# A nanobody against tubulin-specific chaperone A

The starting design was a 122-residue nanobody set against a helical face of tubulin-specific chaperone A from Cyclostomata. All structures and binding outcomes here were computed, and none has been tested by experiment.

Target sequence: EMDPRQRQLKIKTGVVKRIAKETTMYKLELTQQEEKVEKMKTEGDEYMLKKQIEVLQEAKMMIPDCERRLAAAHGDLSQLVENEEDLADTEEYQAAIAILKEVKLESK

Starting nanobody: QVQLQESGGGLVQAGGSLRLSCAVSGSTRGIDALDWYRQAPGKQRELVASLINGSITEYADSVKGRFTITRDNAKNTVYLQMNSLKPEDTAVYYCHALLYPYYGGESGYDYWGQGTQVTVSS

Co-folded model of the target and the binder:
Amino acid sequence: EMDPRQRQLKIKTGVVKRIAKETTMYKLELTQQEEKVEKMKTEGDEYMLKKQIEVLQEAKMMIPDCERRLAAAHGDLSQLVENEEDLADTEEYQAAIAILKEVKLESK
Amino acid sequence: QVQLQESGGGLVQAGGSLRLSCAVSGSTRGIDALDWYRQAPGKQRELVASLINGSITEYADSVKGRFTITRDNAKNTVYLQMNSLKPEDTAVYYCHALLYPYYGGESGYDYWGQGTQVTVSS
């Protein structure tokens, strides 16, 4: 049976998890691309270096966007949890509380 | 952005089985729920089955135990296996995707397929 409130808790908990994972993934990609660019400065051909710098710049642009989206999703889930305290004994509510505590927001 | 194309509908006798397919294409990253809805003539569209966050399945009481939603991630295809079909299952079945991009106060986006007709004869 589909309780609309429990369904929303499941969905929005998953959204926060997904965006947090995306943010982590882009930060890891940024680190990897920075290492690749530094290596190419000493070993690679100039054309390939320019192409790798373009890849690096694309990765850099994604992180602030992900952080804004994560803050919005986190806030939306927090509001839902606040509004639905009578569901506190459900697995969905407890999972939402857990992800809200686990995810750290950037303070900008 | 997300395109959904249903297939597999048709005419089937009561007690029979049918498997619907929904091909999911486009910008499929970030789909938060994939669902099947249905709409019988003169009735409102109703949620039949849902795949939430890629793993959590939910079903309407009227189809529980008879219908199964699954996904093949390699094919980007979601399925609805419909067993023990009844005349009251006759409807247009729609694939639906829900995405929450969260760009400053935005609500989620709904994407719908064109629908596939399922007709169950007595």
């Amino acid at each position: 049976e589909m309780d609309p409130r429990q369904r929303q808790l499941k969905i929005k908990t998953g959204v926060v998890k997904r965006i947090a994972k995306e943010t982590t993934m882009y930060k890891l990609e940024l680190t990897q691309q920075e290492e690749k660019v530094e290596k190419m400065k000493t070993e690679g051909d100039e054309y390939m270096l320019k192409k790798q710098i373009e890849v690096l710049q694309e990765a850099k642009m994604m992180i602030p966007d992900c952080e804004r989206r994560l803050a919005a999703a986190h806030g939306d889930l927090s509001q839902l949890v606040e509004n639905e305290e009578d569901l506190a004994d459900t697995e969905e509510y407890q999972a939402a509380i857990a992800i809200l505590k686990e995810v750290k927001l950037e303070s900008k | 952005q997300v395109q959904l194309q249903e297939s597999g509908g048709g005419l089937v006798q009561a007690g029979g089985s049918l498997r619907l397919s929904c091909a999911v294409s486009g910008s499929t990253r970030g789909i938060d729920a994939l669902d099947w809805y249905r709409q019988a003539p003169g009735k409102q569209r109703e949620l039949v089955a849902s795949l939430i966050n890629g793993s959590i399945t939910e079903y309407a009481d009227s189809v529980k135990g008879r219908f199964t939603i699954t996904r093949d991630n390699a094919k980007n295809t979601v399925y609805l296996q419909m067993n023990s079909l009844k005349p009251e299952d006759t409807a247009v079945y729609y694939c639906h995707a829900l995405l929450y991009p969260y760009y400053g106060g935005e609500s989620g986006y709904d994407y719908w397929g064109q629908g596939t007709q399922v007709t169950v004869s007595s």

Residues are numbered sequentially along each chain, without antibody-specific numbering.

The target's face combined basic side chains (R7, K10, R18, R69) with nonpolar ones (I11, V15, A72, A73). The binder's CDR1 formed salt bridges from D32 to target R18 and from D35 to target R7. Its CDR2 lay around target K10, while CDR3 placed Y100 over target I11 and V15, and Y102 against the helix bearing R69 and D76. Each step swapped binder residues in the baseline, the best design up to that point, initially this one.

## 1. Positions 30, 53 and 102

After G to Y at position 30, N to D at 53 and Y to N at 102, the binder was predicted to hold the target far more loosely than the baseline did. Y30 gained packing on target R18, but D53 lost a hydrogen bond to the backbone of target K10. The small N102 gave up the tyrosine's packing on target V15, R69, A72, A73 and D76, and its hydrogen bond to D76, plausibly the largest cost. The baseline stayed.

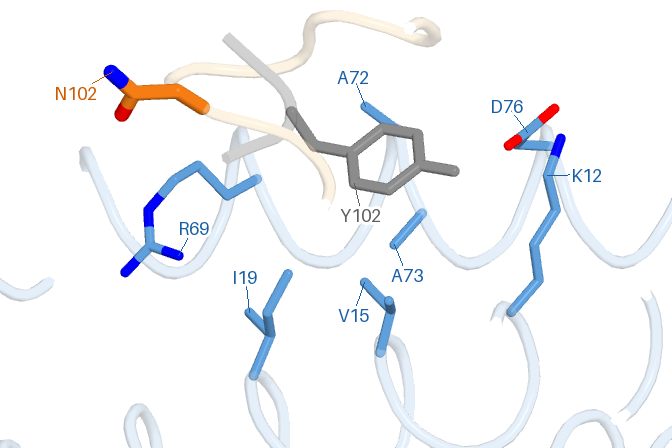
Y to N at position 102 near target V15, R69 and D76, with the old side chain gray, the new one orange and target residues blue. Only one of the repeated predictions is pictured each time, with dashes for its possible hydrogen bonds; the text follows the consensus of the predictions, so the two can differ.

## 2. Positions 30 and 100

With G to R at position 30 and Y to F at 100, predicted binding held steady. F100 kept the packing on target I11, K12 and V15 and the backbone hydrogen bond to R18, suggesting that the hydroxyl was dispensable. R30 sat near the like charges of target R18 and R69 without evident penalty. Neither swap was kept.

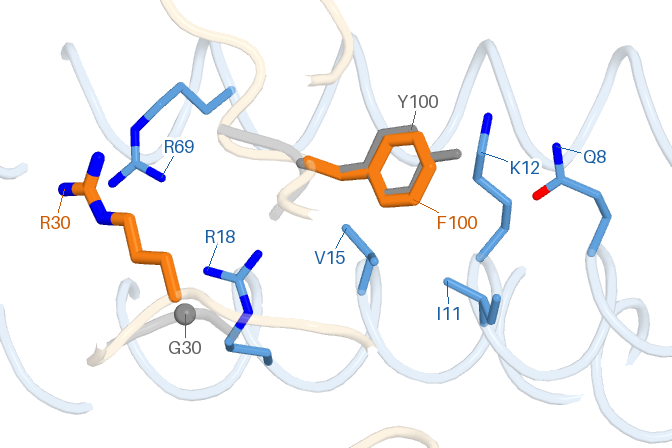
Y to F at 100 and G to R at 30, with target I11, V15, R18 and R69.

## 3. Positions 33 and 35

The computed effect of A to L at position 33 and D to W at 35 was a large decrease in binding. No reliable pose emerged. Tryptophan could not reproduce D35's salt bridge to target R7, and both larger side chains may have crowded the area around target R7 and I11.

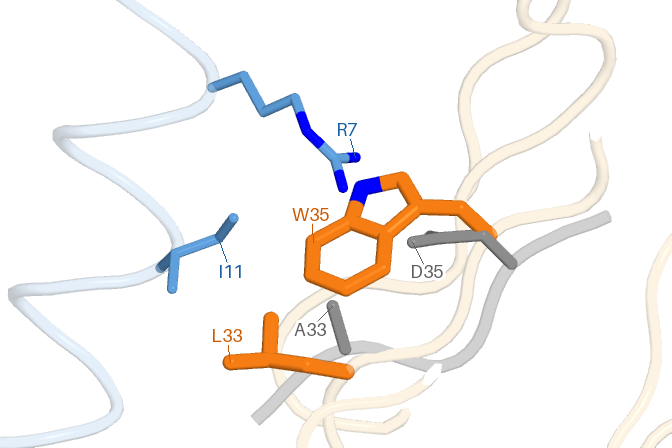
D to W at 35 and A to L at 33, overlaid on the baseline pose beside target R7 and I11.

## 4. Positions 53 and 100

The variant with N to D at position 53 and Y to F at 100 was predicted to bind about as well as the baseline, which remained in place. F100 again preserved the tyrosine's contacts, while D53 lost the bond to target K10's backbone. That loss appeared tolerable, pointing to position 102 or 30 for the decline in step 1.

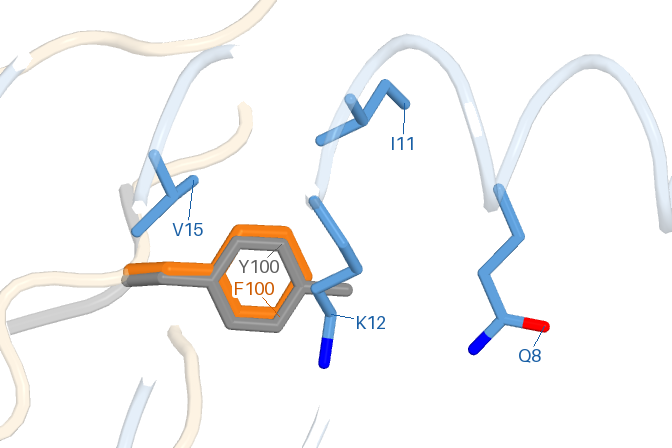
Y to F at 100, with target Q8, I11, K12 and V15.

## 5. Positions 98, 100 and 101

After L to F at position 98, Y to H at 100 and P to R at 101, the modeled hold on the target was far looser, with no dependable pose. Histidine may have suited target I11 and V15 less well, and arginine put a positive charge where proline had grazed target R69. Added bulk at 98 could also have contributed.

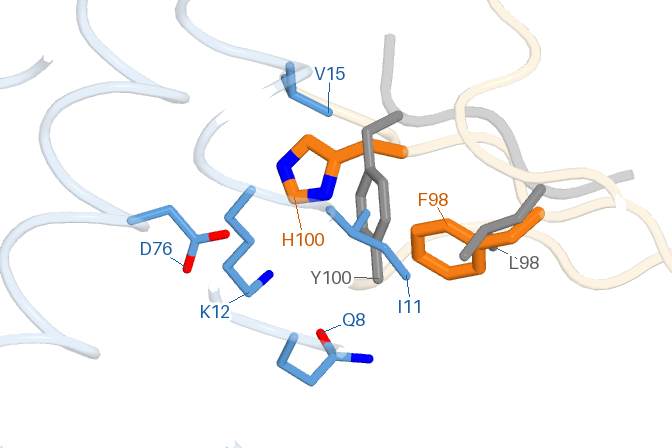
Y to H at 100 and L to F at 98, with target I11, K12 and V15.

## 6. Positions 102 and 103

With Y to H at position 102 and Y to S at 103, predicted binding weakened. H102 only brushed target R69, losing the broad packing and the hydrogen bond to target D76. S103 no longer rested on R69. The paired tyrosines apparently covered this helix in a way the smaller polar residues could not.

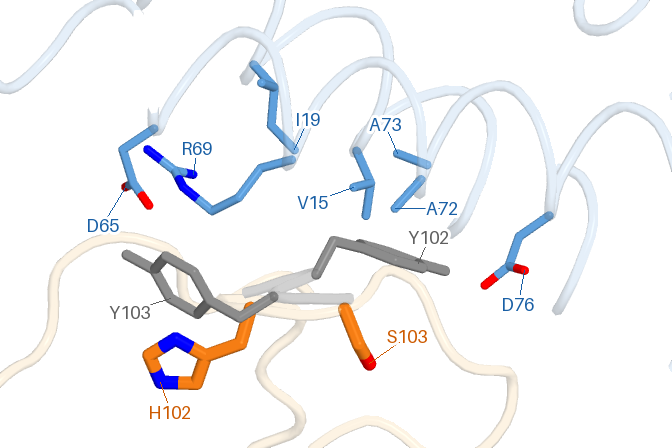
Y to H at 102 and Y to S at 103, with target D65, R69 and D76.

## 7. Positions 29 and 102

For R to G at position 29 and Y to R at 102, the predicted change was a decrease in binding. G29 lost the hydrogen bond to target Y26, and R102 left the tyrosine's site. The pose shifted, moving binder Y100 off target I11, K12 and V15 and onto R18. New packing by binder A33 on target I11 and binder Y103 on target M62 apparently did not compensate.

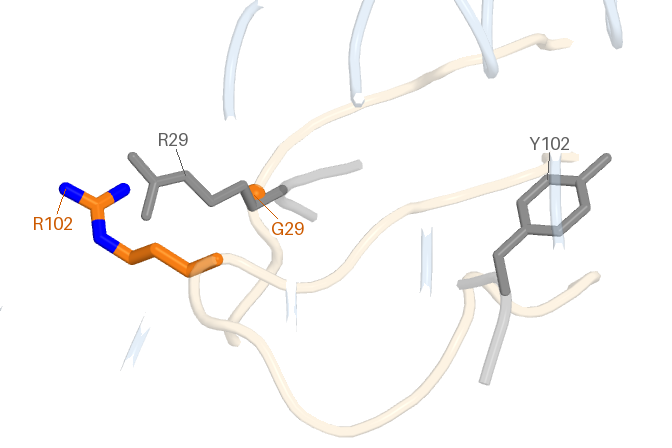
Y to R at 102 and R to G at 29, with the old binder overlaid on the new pose and no target residue near enough to draw.

## 8. Positions 35, 98 and 101

The variant with D to Y at position 35, L to V at 98 and P to T at 101 was predicted to be a far weaker binder. It found no convincing pose. L98 and P101 had touched the target only lightly, so removing the charge that paired with target R7 was the likeliest cause, though it was not isolated.

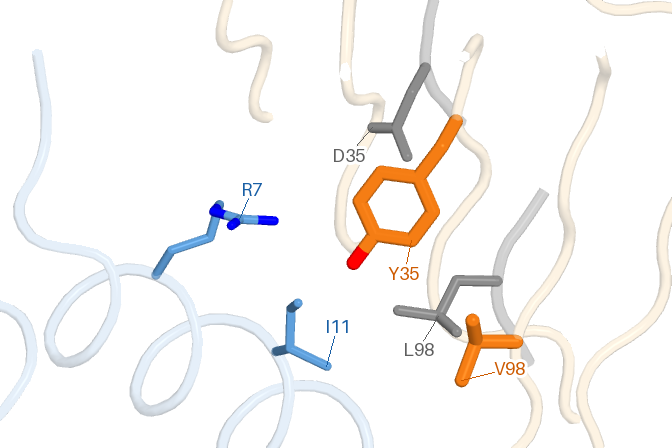
D to Y at 35 and L to V at 98, with target R7 and I11.

## 9. Positions 30, 53 and 59

After G to P at position 30, N to L at 53 and Y to F at 59, the binder was expected to hold on far more loosely, and its placement was uncertain. Leucine could not supply N53's hydrogen bond to target K10, but step 4 had tolerated that loss. Proline may have strained CDR1; the contacts alone did not explain the result.

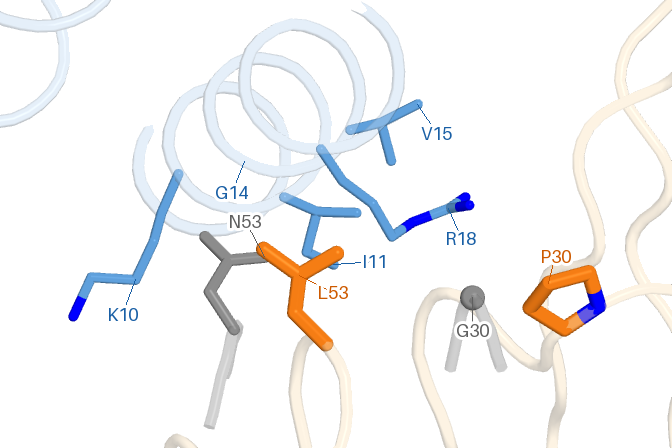
N to L at 53 and G to P at 30, with target K10, G14 and R18.

## 10. Positions 98 and 100

With L to I at position 98 and Y to F at 100, modeled binding stayed about level. I98 lightly touched target R7 as well as I11, and F100 retained the ring's packing. Both swaps conserved size and nonpolar surface, and neither was carried forward.

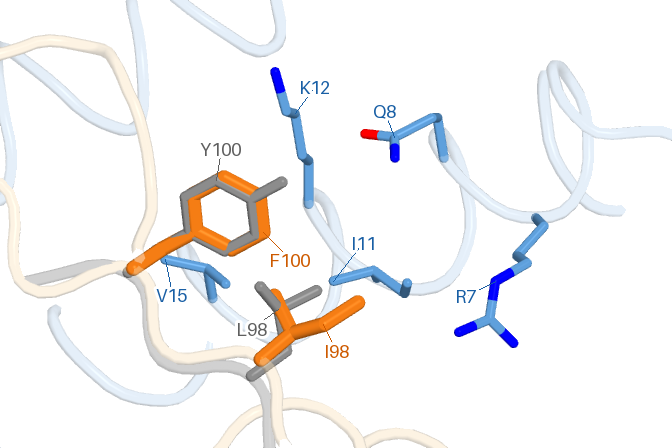
Y to F at 100 and L to I at 98, with target R7, I11 and V15.

## 11. Positions 29, 56 and 100

The predicted result of R to Q at position 29, I to N at 56 and Y to G at 100 was a steep drop in binding. No trustworthy pose remained. Glycine removed the ring covering target I11, K12 and V15, a probable cause, although the swaps near target Y26 and K10 may have added to it.

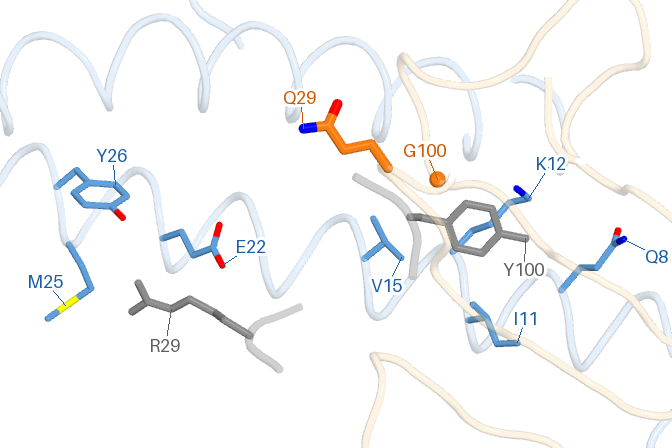
Y to G at 100 and R to Q at 29, with target I11, V15 and Y26.

## 12. Positions 35, 50 and 98

The variant with D to E at position 35, S to T at 50 and L to P at 98 was a far weaker binder in the prediction, without a settled pose. D35 and S50 had both bonded to target R7. Their replacements kept the charge and hydroxyl, so exact geometry may have mattered, or proline may have distorted the base of CDR3.

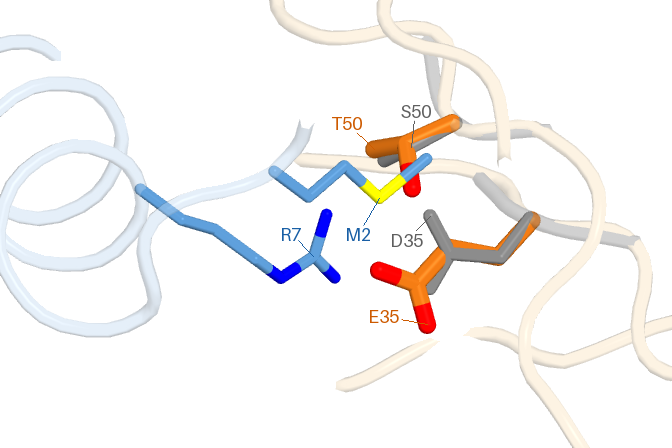
D to E at 35 and S to T at 50, overlaid on the baseline pose beside target M2 and R7.

## 13. Positions 33 and 102

After A to G at position 33 and Y to F at 102, the predicted grip was far looser and the pose unresolved. Phenylalanine lacked the hydroxyl to bond with target D76, while glycine removed a methyl group near target I11 and may have loosened CDR1. Either could have been responsible.

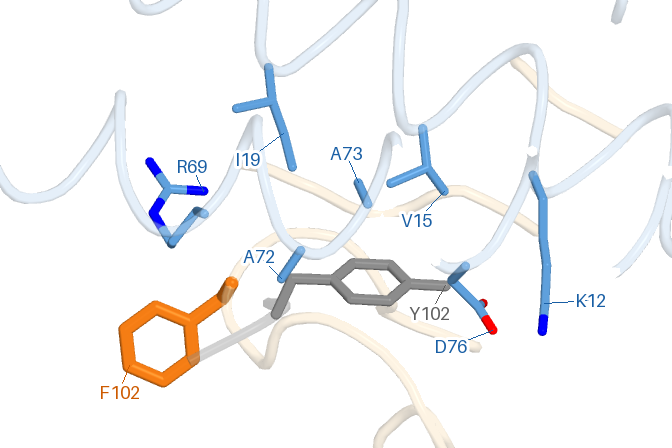
Y to F at 102, overlaid on the baseline pose beside target V15, R69 and D76.

## 14. Positions 30 and 35

With G to N at position 30 and D to K at 35, computed binding weakened sharply and no clear pose formed. Position 30 had already accepted arginine, so the likelier cause was lysine at 35, which would repel target R7 where aspartate had attracted it.

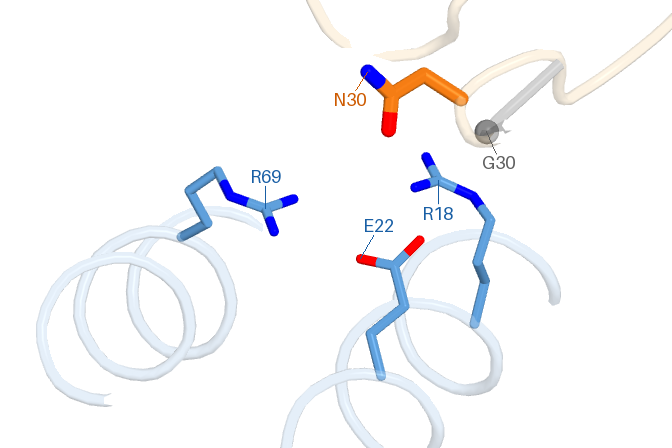
G to N at 30, overlaid on the baseline pose beside target R18, E22 and R69.

## 15. Positions 32 and 35

For D to K at position 32 and D to A at 35, the expected change in binding was a large decrease. The model could not place the binder reliably. These swaps removed the acids paired with target R18 and R7 and put a positive charge near R18, probably undoing the charge match.

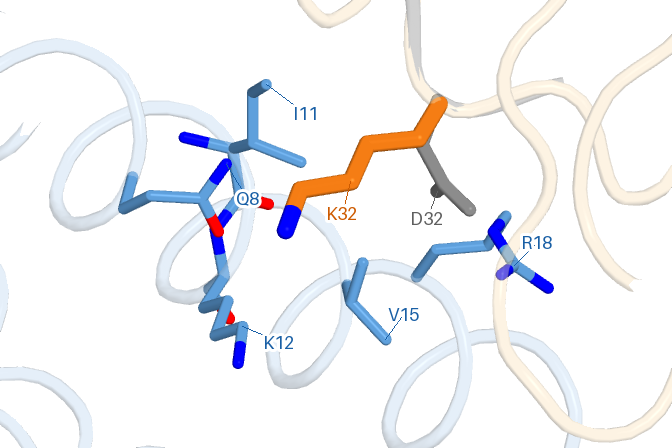
D to K at 32, overlaid on the baseline pose beside target I11, V15 and R18.

## 16. Positions 58, 99 and 101

The variant with E to D at position 58, L to R at 99 and P to D at 101 was predicted to be a stronger binder, and became the baseline. Where proline had only grazed target R69, D101 formed salt bridges with target R18 and R69 and a backbone hydrogen bond to R69. An acid between these arginines plausibly explained the gain, though it was not tested alone.

D58 kept the salt bridge to target K10 but stopped packing on it, and R99, like leucine, made no consistent contact. Binder A33 gained packing on target I11, while binder Y102 lost it on target V15.

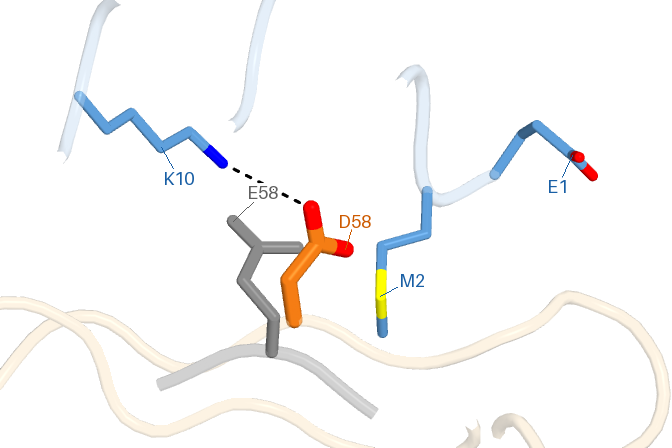
E to D at 58, with target E1, M2 and K10.

## 17. Positions 30, 98 and 107

After G to E at position 30, L to I at 98 and S to P at 107, the binder was predicted to hold on more tightly, and all were retained. E30 packed on target R18, adding an acid beside that basic residue. I98 and P107 kept their predecessors' light contacts, though proline may have stiffened CDR3. Binder Y102 regained target V15 but left I19, and binder Y100 lost a hydrogen bond to target Q8. No single swap could be credited.

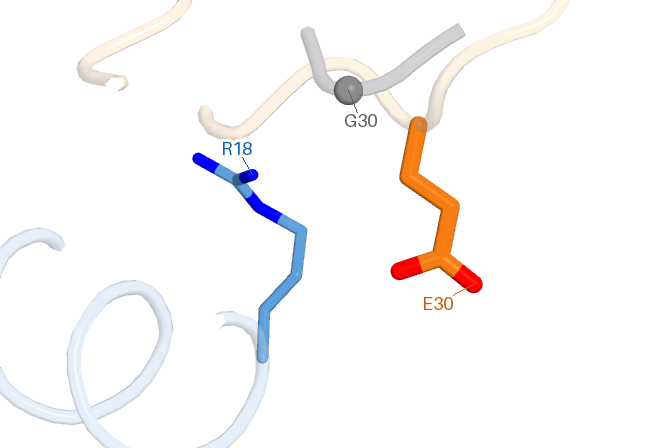
G to E at 30, with target R18.

## 18. Positions 53, 101 and 102

With N to G at position 53, D to G at 101 and Y to G at 102, predicted binding fell steeply, so the baseline stood. No credible pose was found. The glycines removed side chains that had bonded to target K10, bridged R18 and R69, and covered the patch around A72 and A73. They probably also made CDR3 more flexible.

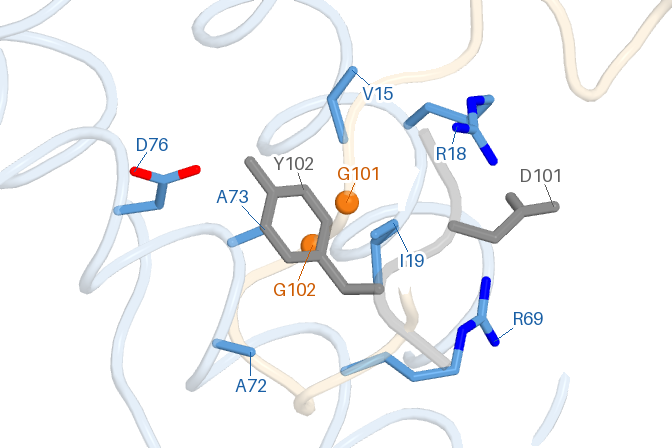
Y to G at 102 and D to G at 101, overlaid on the baseline pose beside target R18, R69 and D76.

## 19. Positions 52 and 56

The computed effect of I to L at position 52 and I to T at 56 was an increase in binding, and both were kept. L52 still packed on target K10 and I11 and now reached M2. T56 preserved the packing on K10 and added a hydrogen bond, suiting lysine's nonpolar stem and polar tip.

Binder D58 traded its salt bridge with target K10 for packing on E1 and a hydrogen bond to M2's backbone. Binder L47 left target M2, and binder D61 exchanged packing on target E1 for a backbone hydrogen bond. The gain may have reflected this whole rearrangement.

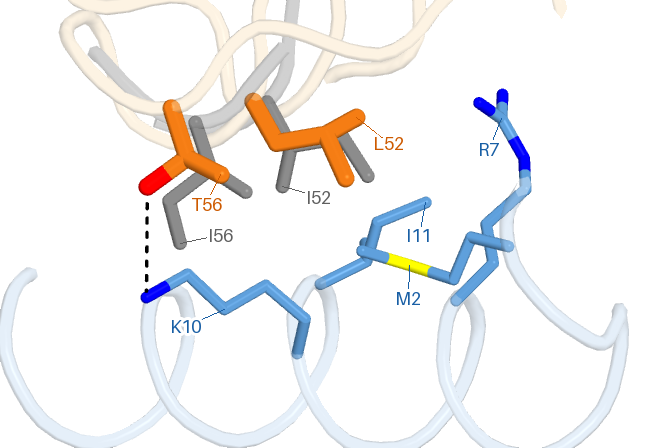
I to L at 52 and I to T at 56, with target M2, K10 and I11.

## What the target wants from a binder

The best design combined the swaps from steps 16, 17 and 19. It had a confidently modeled interface and was predicted to bind far better than the start.

Final nanobody: QVQLQESGGGLVQAGGSLRLSCAVSGSTREIDALDWYRQAPGKQRELVASLLNGSTTDYADSVKGRFTITRDNAKNTVYLQMNSLKPEDTAVYYCHAIRYDYYGGEPGYDYWGQGTQVTVSS

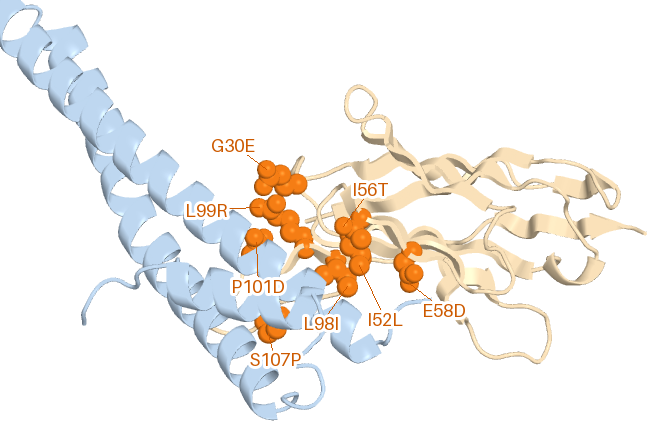
The whole final complex, with the target pale blue, the binder pale orange and side chains that differ from the start as orange spheres.

The predictions favored acids facing the target's arginines: binder D35 at R7, supported by S50; D32 and E30 at R18; and D101 between R18 and R69. In the final model, binder R99 also formed a salt bridge with target E22.

They favored an aromatic ring at binder position 100, either tyrosine or phenylalanine, over target I11 and V15. Tyrosine was preferred at 102, where it packed broadly and bonded to target D76, with binder Y103 resting on target R69. Around target M2, K10 and I11, the preferred binder pairing was nonpolar L52 with hydroxyl-bearing T56.

The predictions argued against replacing binder D35 or Y102, reversing the charge at 32, or losing the ring at 100. Every such variant fared worse, although each carried other swaps, so these remain inferences about individual positions.